The target is a DUF3263 domain-containing protein from Nocardia, and the sequence used here may cover just one domain. Its binding site is a helical surface where nonpolar side chains lie among charged ones.

Target sequence: MNRHENDILEFATAWAPYGGNDAEAFVRFGLSSREFHTRLLRLLCSPAARILANTTVARLRAQCVDRLEHR

The starting design is a 93-residue minibinder that faces these helices with five strands and a loop: PFPKPRLLEKSVDDIGDVKTVALVLKDEDSGKTLYVIMVFRKKDGEWKSRSDLIIADENDEILDAMLVDAELDENGILTIRDKEGNILARTKV

Folding the sequences together gives this model.
Amino acid sequence: MNRHENDILEFATAWAPYGGNDAEAFVRFGLSSREFHTRLLRLLCSPAARILANTTVARLRAQCVDRLEHR
Amino acid sequence: PFPKPRLLEKSVDDIGDVKTVALVLKDEDSGKTLYVIMVFRKKDGEWKSRSDLIIADENDEILDAMLVDAELDENGILTIRDKEGNILARTKV
């Protein structure tokens, strides 16, 4: 896992109790909500997610699916 | 569609009112990787599910992401359908 991917995971973990923070993700990474959550969800399906607690992984996967569901 | 998907990874997380299943498949025909996520939430006493598919190329660069209907039956058969009902992939996992 490279530093960019680790930064995404650390950011997402820090904001998970608040339901995420799309504005700050844009400021830090230059990524739209869709881009950020697509990259995050892929990471959450990979072995990189093994460093995270199961509750954090489940919460973040749910957050990603919610954000990627445009209506 | 993805005619020859092979399971690479599977993870299941269950934290009571949220359950997730994550599957990574490689389609041997196209060389593309499929990241399949099923999220189950209990709301108002009923379980509801939502699923996403992320498609990546042979270098793991993201090509697309879309809402899908993903079902995993008791025999371990995964069926992924697009929003129009077309089967995108089906395989034993």

On the target, L41, C45, A58, A62, V65 and L68 supply nonpolar surface, R42 and R61 are among the positive charges, and D66 and E69 form an acidic patch. All structures and binding effects here are computed predictions, so experiments might show something different. Each variant is compared with its parent, the best design up to that point.

## V39Y

What happens when binder V39, on strand 3, becomes tyrosine? Predicted affinity falls sharply, and the parent is kept. The valine rests against target A62 and V65, whereas the variant cannot be placed reliably on the target. A large aromatic ring probably lacks room so close to the helix.

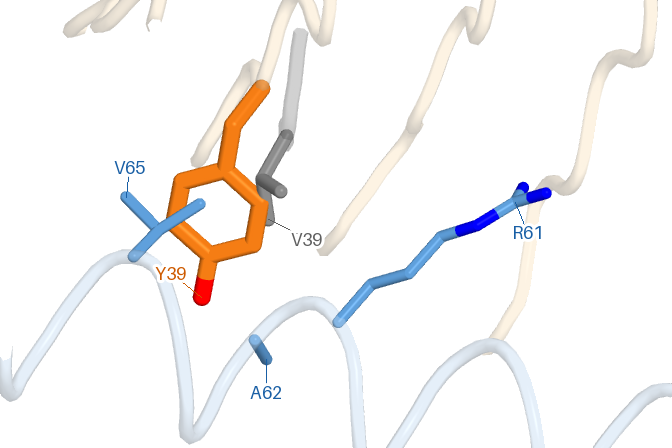
V39Y is shown with the old side chain in gray, the new one in orange, and target R61, A62 and V65 in blue. In every panel, a dashed line is a polar contact in that particular model; only those that persist from model to model count as bonds in the text.

## R50Q

How does glutamine fare in place of binder R50, on strand 4? Computed binding goes far down, so arginine stays. R50 forms salt bridges with target D66 and E69, and with glutamine no dependable binding arrangement emerges. Glutamine can donate hydrogen bonds but is neutral, which suggests that the acidic patch needs a positive partner.

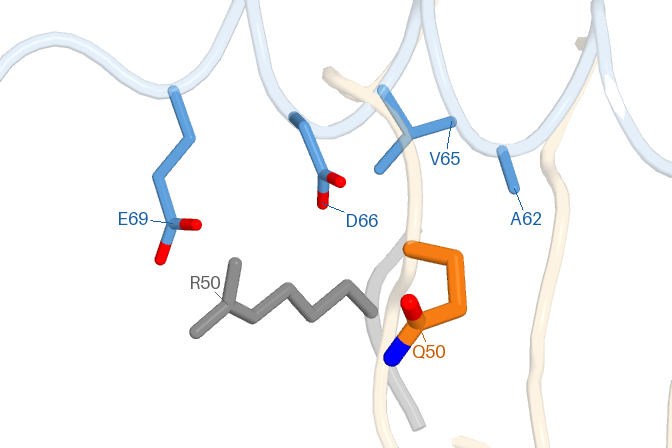
R50Q is overlaid on the parent's pose, beside target A62, V65, D66 and E69.

## I62R

What does arginine do at binder I62, in the loop? It is predicted to be severely damaging and is dropped. Isoleucine nestles against target T38, R39 and R42, while the variant's placement is uncertain. The replacement likely trades compact nonpolar packing for repulsion from the target's arginines.

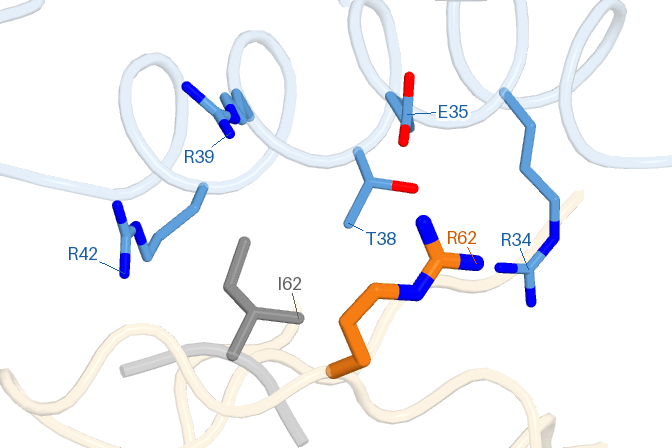
I62R is overlaid on the parent's pose, near target T38, R39 and R42.

## Y35R

How does binding respond when binder Y35, on strand 3, becomes arginine? Predicted affinity is much lower, and the parent stands. Tyrosine lies against target R42 and C45, but the variant yields no convincing complex. Losing the ring's flat surface and adding positive charge beside target R42 may both contribute.

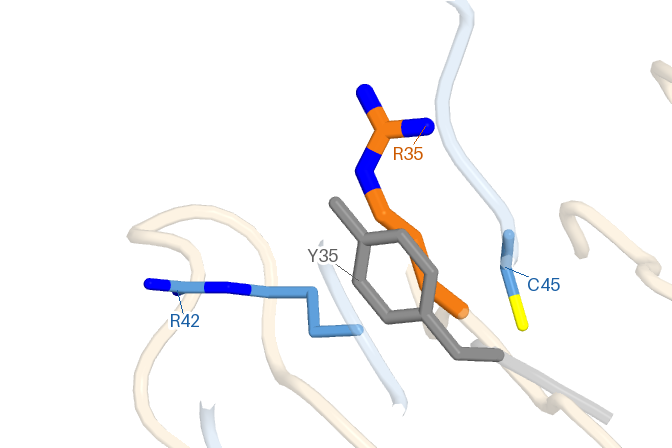
Y35R is set on the parent's pose, with target R42 and C45.

## D60N

What follows from turning the binder's loop residue D60 into asparagine? Computed binding goes down, so aspartate is retained. Both residues hydrogen-bond to target R42 through their backbone, but only aspartate adds a salt bridge. Because their shapes are so similar, the missing charge is the likely cause.

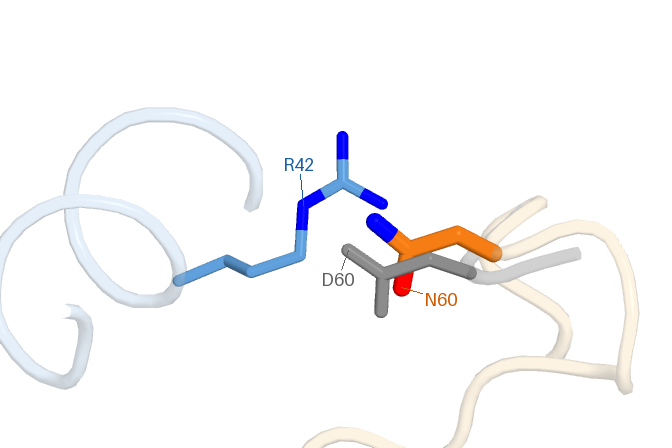
D60N is shown beside target R42.

## R50M

What is the effect of methionine at binder R50? Predicted affinity falls steeply, and the parent is unchanged. The salt bridges to target D66 and E69 are no longer possible, and the binder has no well-defined position. Methionine is long and flexible like arginine, so reach alone appears insufficient.

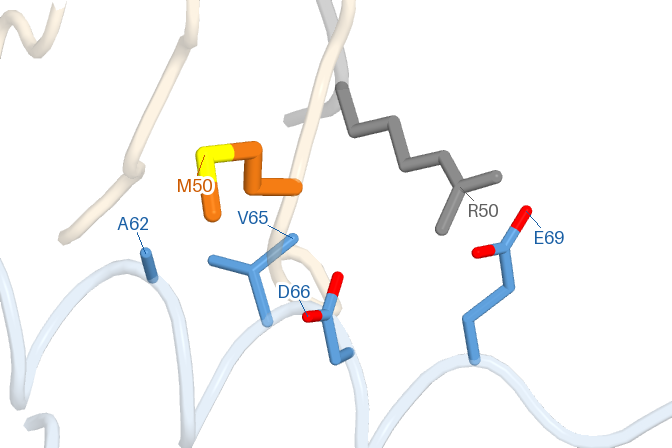
R50M is placed on the parent's pose, facing target A62, V65, D66 and E69.

## D13Y

How does tyrosine compare with binder D13, on strand 1? It is predicted to be tolerated, with binding about level, and is not carried forward. The salt bridge to target R61 gives way to packing against target N54, V57 and R61. Elsewhere, binder I37 meets target R61 and binder D52 meets target L41, while binder V24 leaves target C45. The added packing plausibly offsets the losses.

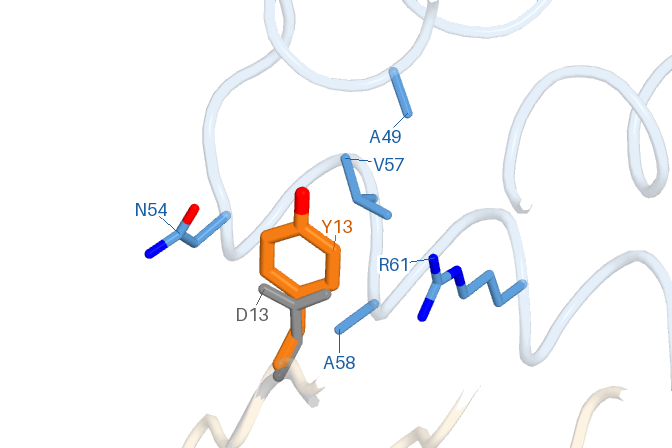
D13Y appears among target N54, V57, A58 and R61.

## V39E

What if binder V39 becomes glutamate? Predicted affinity is far lower, so valine remains. Glutamate makes no lasting contact where valine touched target A62 and V65, and the binder shifts. Some contacts form elsewhere, but binder I15 and T20 lose target A58, and T20 also loses its hydrogen bond to target R61. Together with V39Y, this suggests that the position needs a small nonpolar side chain.

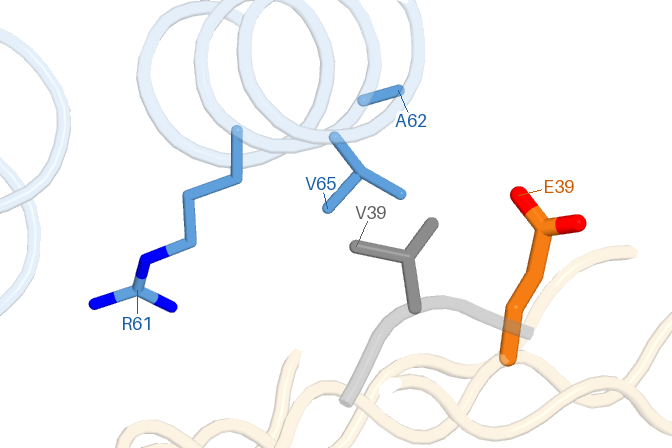
V39E is shown with target R61, A62 and V65.

## D60G

How does the binder's loop fare with glycine at D60? Computed binding goes down sharply, and the variant is set aside. Glycine cannot form the salt bridge to target R42, and no trustworthy complex is predicted. The penalty exceeds that of asparagine, perhaps because glycine also loosens the backbone that hydrogen-bonds to this arginine.

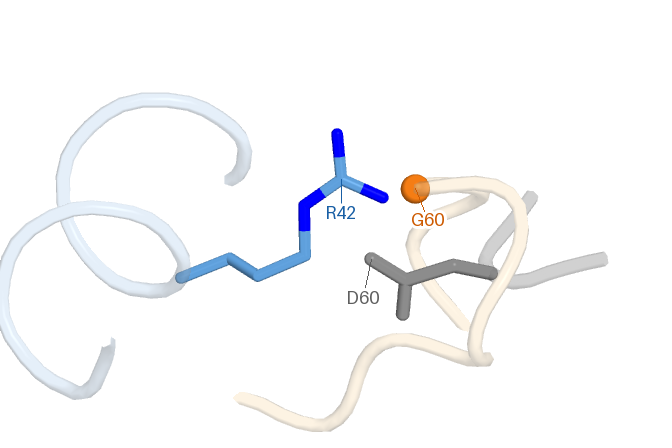
D60G is overlaid on the parent's pose, next to target R42.

## D64W

What comes of tryptophan at binder D64, on strand 5? Predicted affinity is essentially unchanged, and the parent is kept. Aspartate only grazes target R34, and tryptophan finds no consistent partner, although binder I37 gains contact with target R61. The position seems peripheral enough for its side chain to matter little.

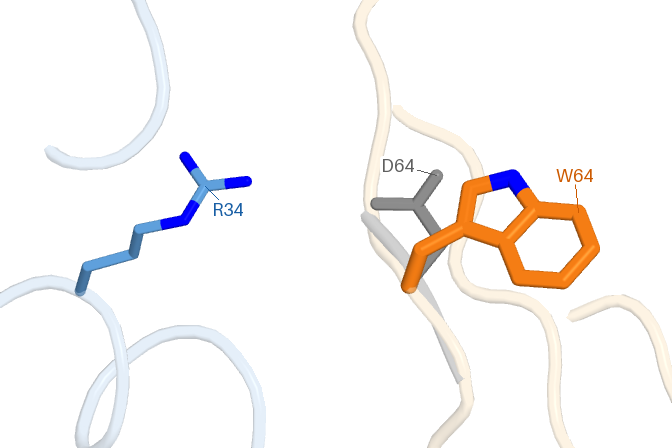
D64W is shown near target R34.

## R50L

Where does leucine at binder R50 leave the design? Predicted affinity is much lower, so the replacement is discarded. With the salt bridges to target D66 and E69 gone, the binder's placement becomes unreliable. A shorter hydrocarbon side chain presumably has little to offer these carboxylates.

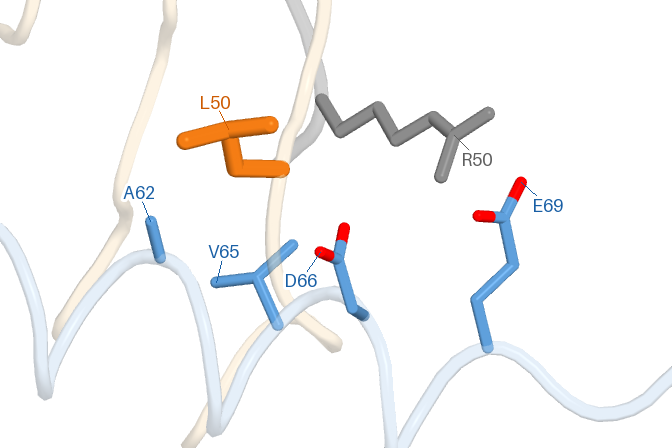
R50L is set on the parent's pose, with target A62, V65, D66 and E69.

## R50N

What does asparagine do at binder R50? It is predicted to be highly damaging, and the parent stays. Asparagine lacks the length and charge with which arginine engages target D66 and E69, and no clear binding mode results. Polar and nonpolar neutral replacements fare alike here, pointing to lost positive charge as the shared problem.

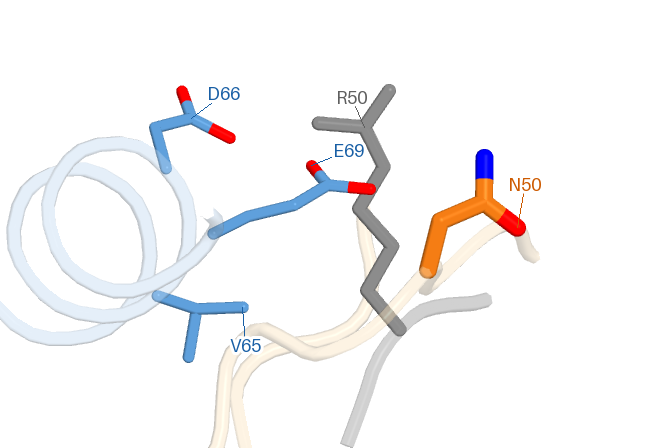
R50N is placed on the parent's pose, beside target V65, D66 and E69.

## D14S

What happens when binder D14, on strand 1, becomes serine? Predicted affinity rises, and this variant becomes the parent. Aspartate has no persistent target contact, and serine only brushes target N54, T55 and A58. Its neighbors change more: binder D13 now packs against target N54 and A58, and binder I15 against target R59. Farther away, binder R41 loses its hydrogen bond to the backbone of target A62. Serine's own contacts hardly explain the gain, but a small neutral residue may let the strand settle closer to the helix.

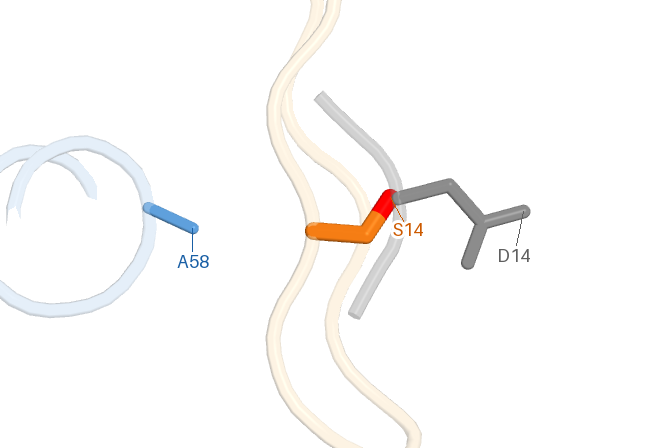
D14S is shown beside target A58.

## I37Q

How does glutamine fare at binder I37, on strand 3? Computed binding goes far down, so the D14S parent is retained. Isoleucine touches target L41, C45 and R61, whereas glutamine meets target A58 and R61 with the binder docked differently. A polar amide probably suits the nonpolar surface at target L41 and C45 poorly.

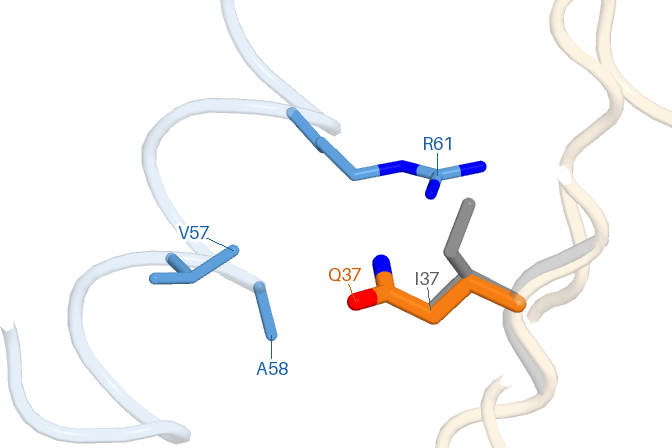
I37Q is shown with the parent overlaid on the variant's pose, near target V57, A58 and R61.

## L67F

What is the effect of phenylalanine at binder L67, on strand 5? Computed binding holds about steady, and leucine is kept. Leucine contacts target E69, and the ring reaches target L68 as well. This position apparently has room for a larger group, though the extra contact brings no clear benefit.

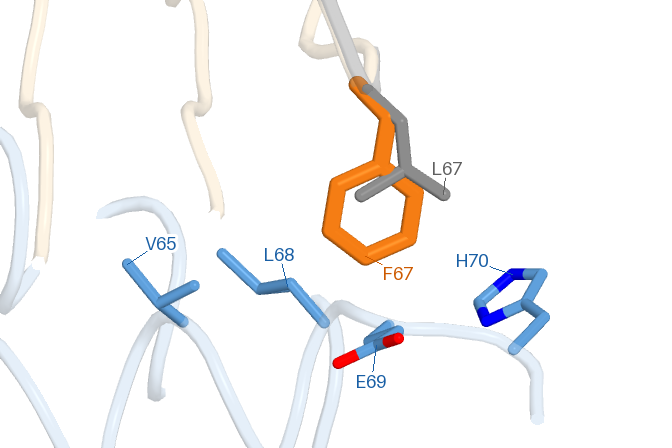
L67F appears with target V65, L68, E69 and H70.

## T20F

What if binder T20, on strand 2, becomes phenylalanine? Predicted affinity falls a long way, and the parent stands. Threonine fits against target A58 and R61 and hydrogen-bonds to the latter, while the variant has no credible docked position. The ring removes a hydroxyl and may also crowd the helix, effects that this variant cannot separate.

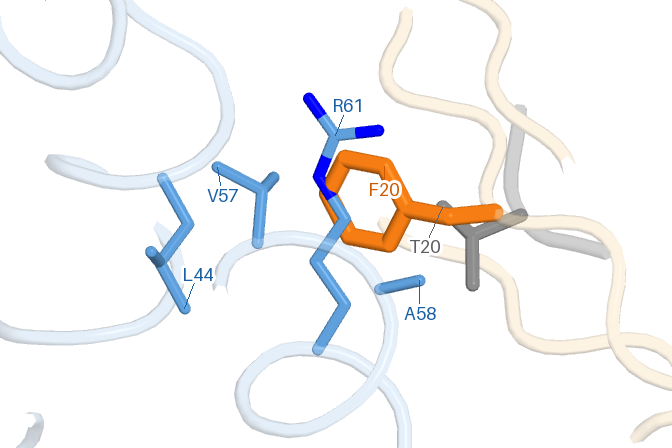
T20F is overlaid on the parent's pose, among target L44, V57, A58 and R61.

## R41D

How does reversing the charge of binder R41, on strand 3, with aspartate affect the design? The replacement is predicted to be severely damaging and is not adopted. The salt bridge to target D66 disappears, and aspartate finds no stable partner. The binder shifts, its I54 reaching target V65 and L68 while its D13 loses target N54, V57 and A58. Repulsion from the acidic patch may drive this movement.

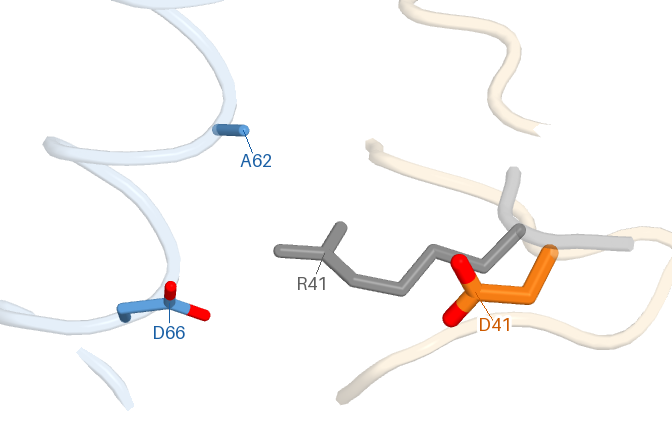
R41D is shown with target A62 and D66.

## D13H

What does histidine do at binder D13? Predicted affinity is far lower, so aspartate stays. In this parent, D13 lies against target N54, V57 and A58 and forms a salt bridge with target R61; with histidine, the complex is poorly defined. Lost charge or added bulk alone cannot explain this, since tyrosine is tolerated in the starting design. D14S may make the position more demanding, but the two comparisons differ in both parent and side chain.

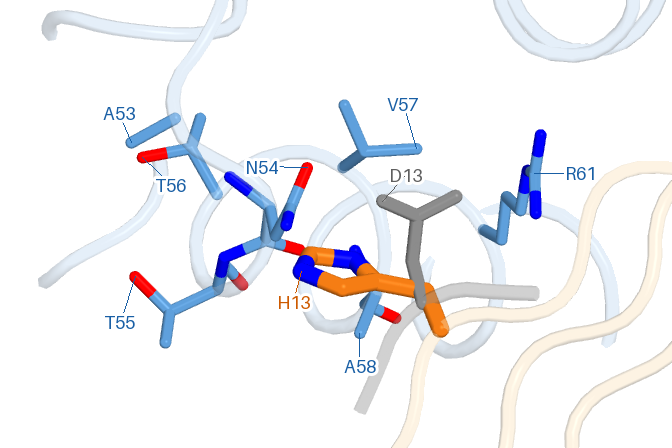
D13H is set on the parent's pose, near target N54, V57, A58 and R61.

## D52V

What follows when binder D52, on strand 4, becomes valine? The replacement is predicted to be advantageous and is carried forward. Aspartate sits against target L41 and L68, and valine keeps these contacts while adding target V65. Valine likely matches this hydrophobic patch better and avoids the cost of stripping water from a carboxylate. Its branched shape also generally suits a strand.

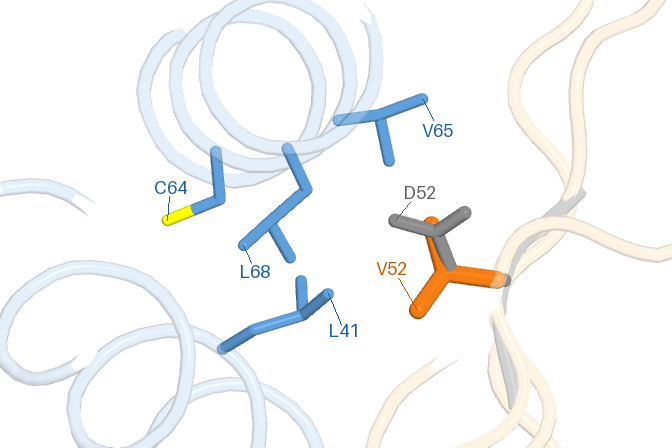
D52V is shown with target L41, C64, V65 and L68.

## The resulting design

The best design overall is D14S/D52V, with a confidently modelled interface and much higher predicted affinity than the start.

Its sequence is: PFPKPRLLEKSVDSIGDVKTVALVLKDEDSGKTLYVIMVFRKKDGEWKSRSVLIIADENDEILDAMLVDAELDENGILTIRDKEGNILARTKV

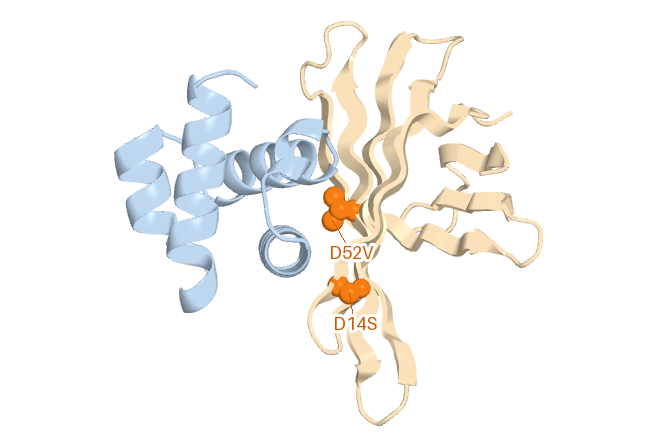
The whole complex shows the target in pale blue and the binder in pale orange, with the D14S/D52V side chains as orange spheres.

## What this target wants from a binder

The predictions favor compact nonpolar side chains at binder positions 37, 39 and 52, covering target L41, C45, A62, V65 and L68. Binder Y35 and I62 extend the packing around target R42. Complementary charges surround this center: binder R41 and R50 face the acidic patch at target D66 and E69, and binder D60 pairs with target R42. Near target A58 and R61, the favored combination is binder T20 and D13 with a small, neutral serine at position 14.

The predictions argue against bulky rings at binder positions 20 and 39, polar groups at 37 and 39, arginine at 35 and 62, and histidine at 13 alongside S14. They also favor preserving the charges at binder positions 41, 50 and 60. Larger rings at binder positions 64 and 67 are tolerated but leave computed binding about where it was.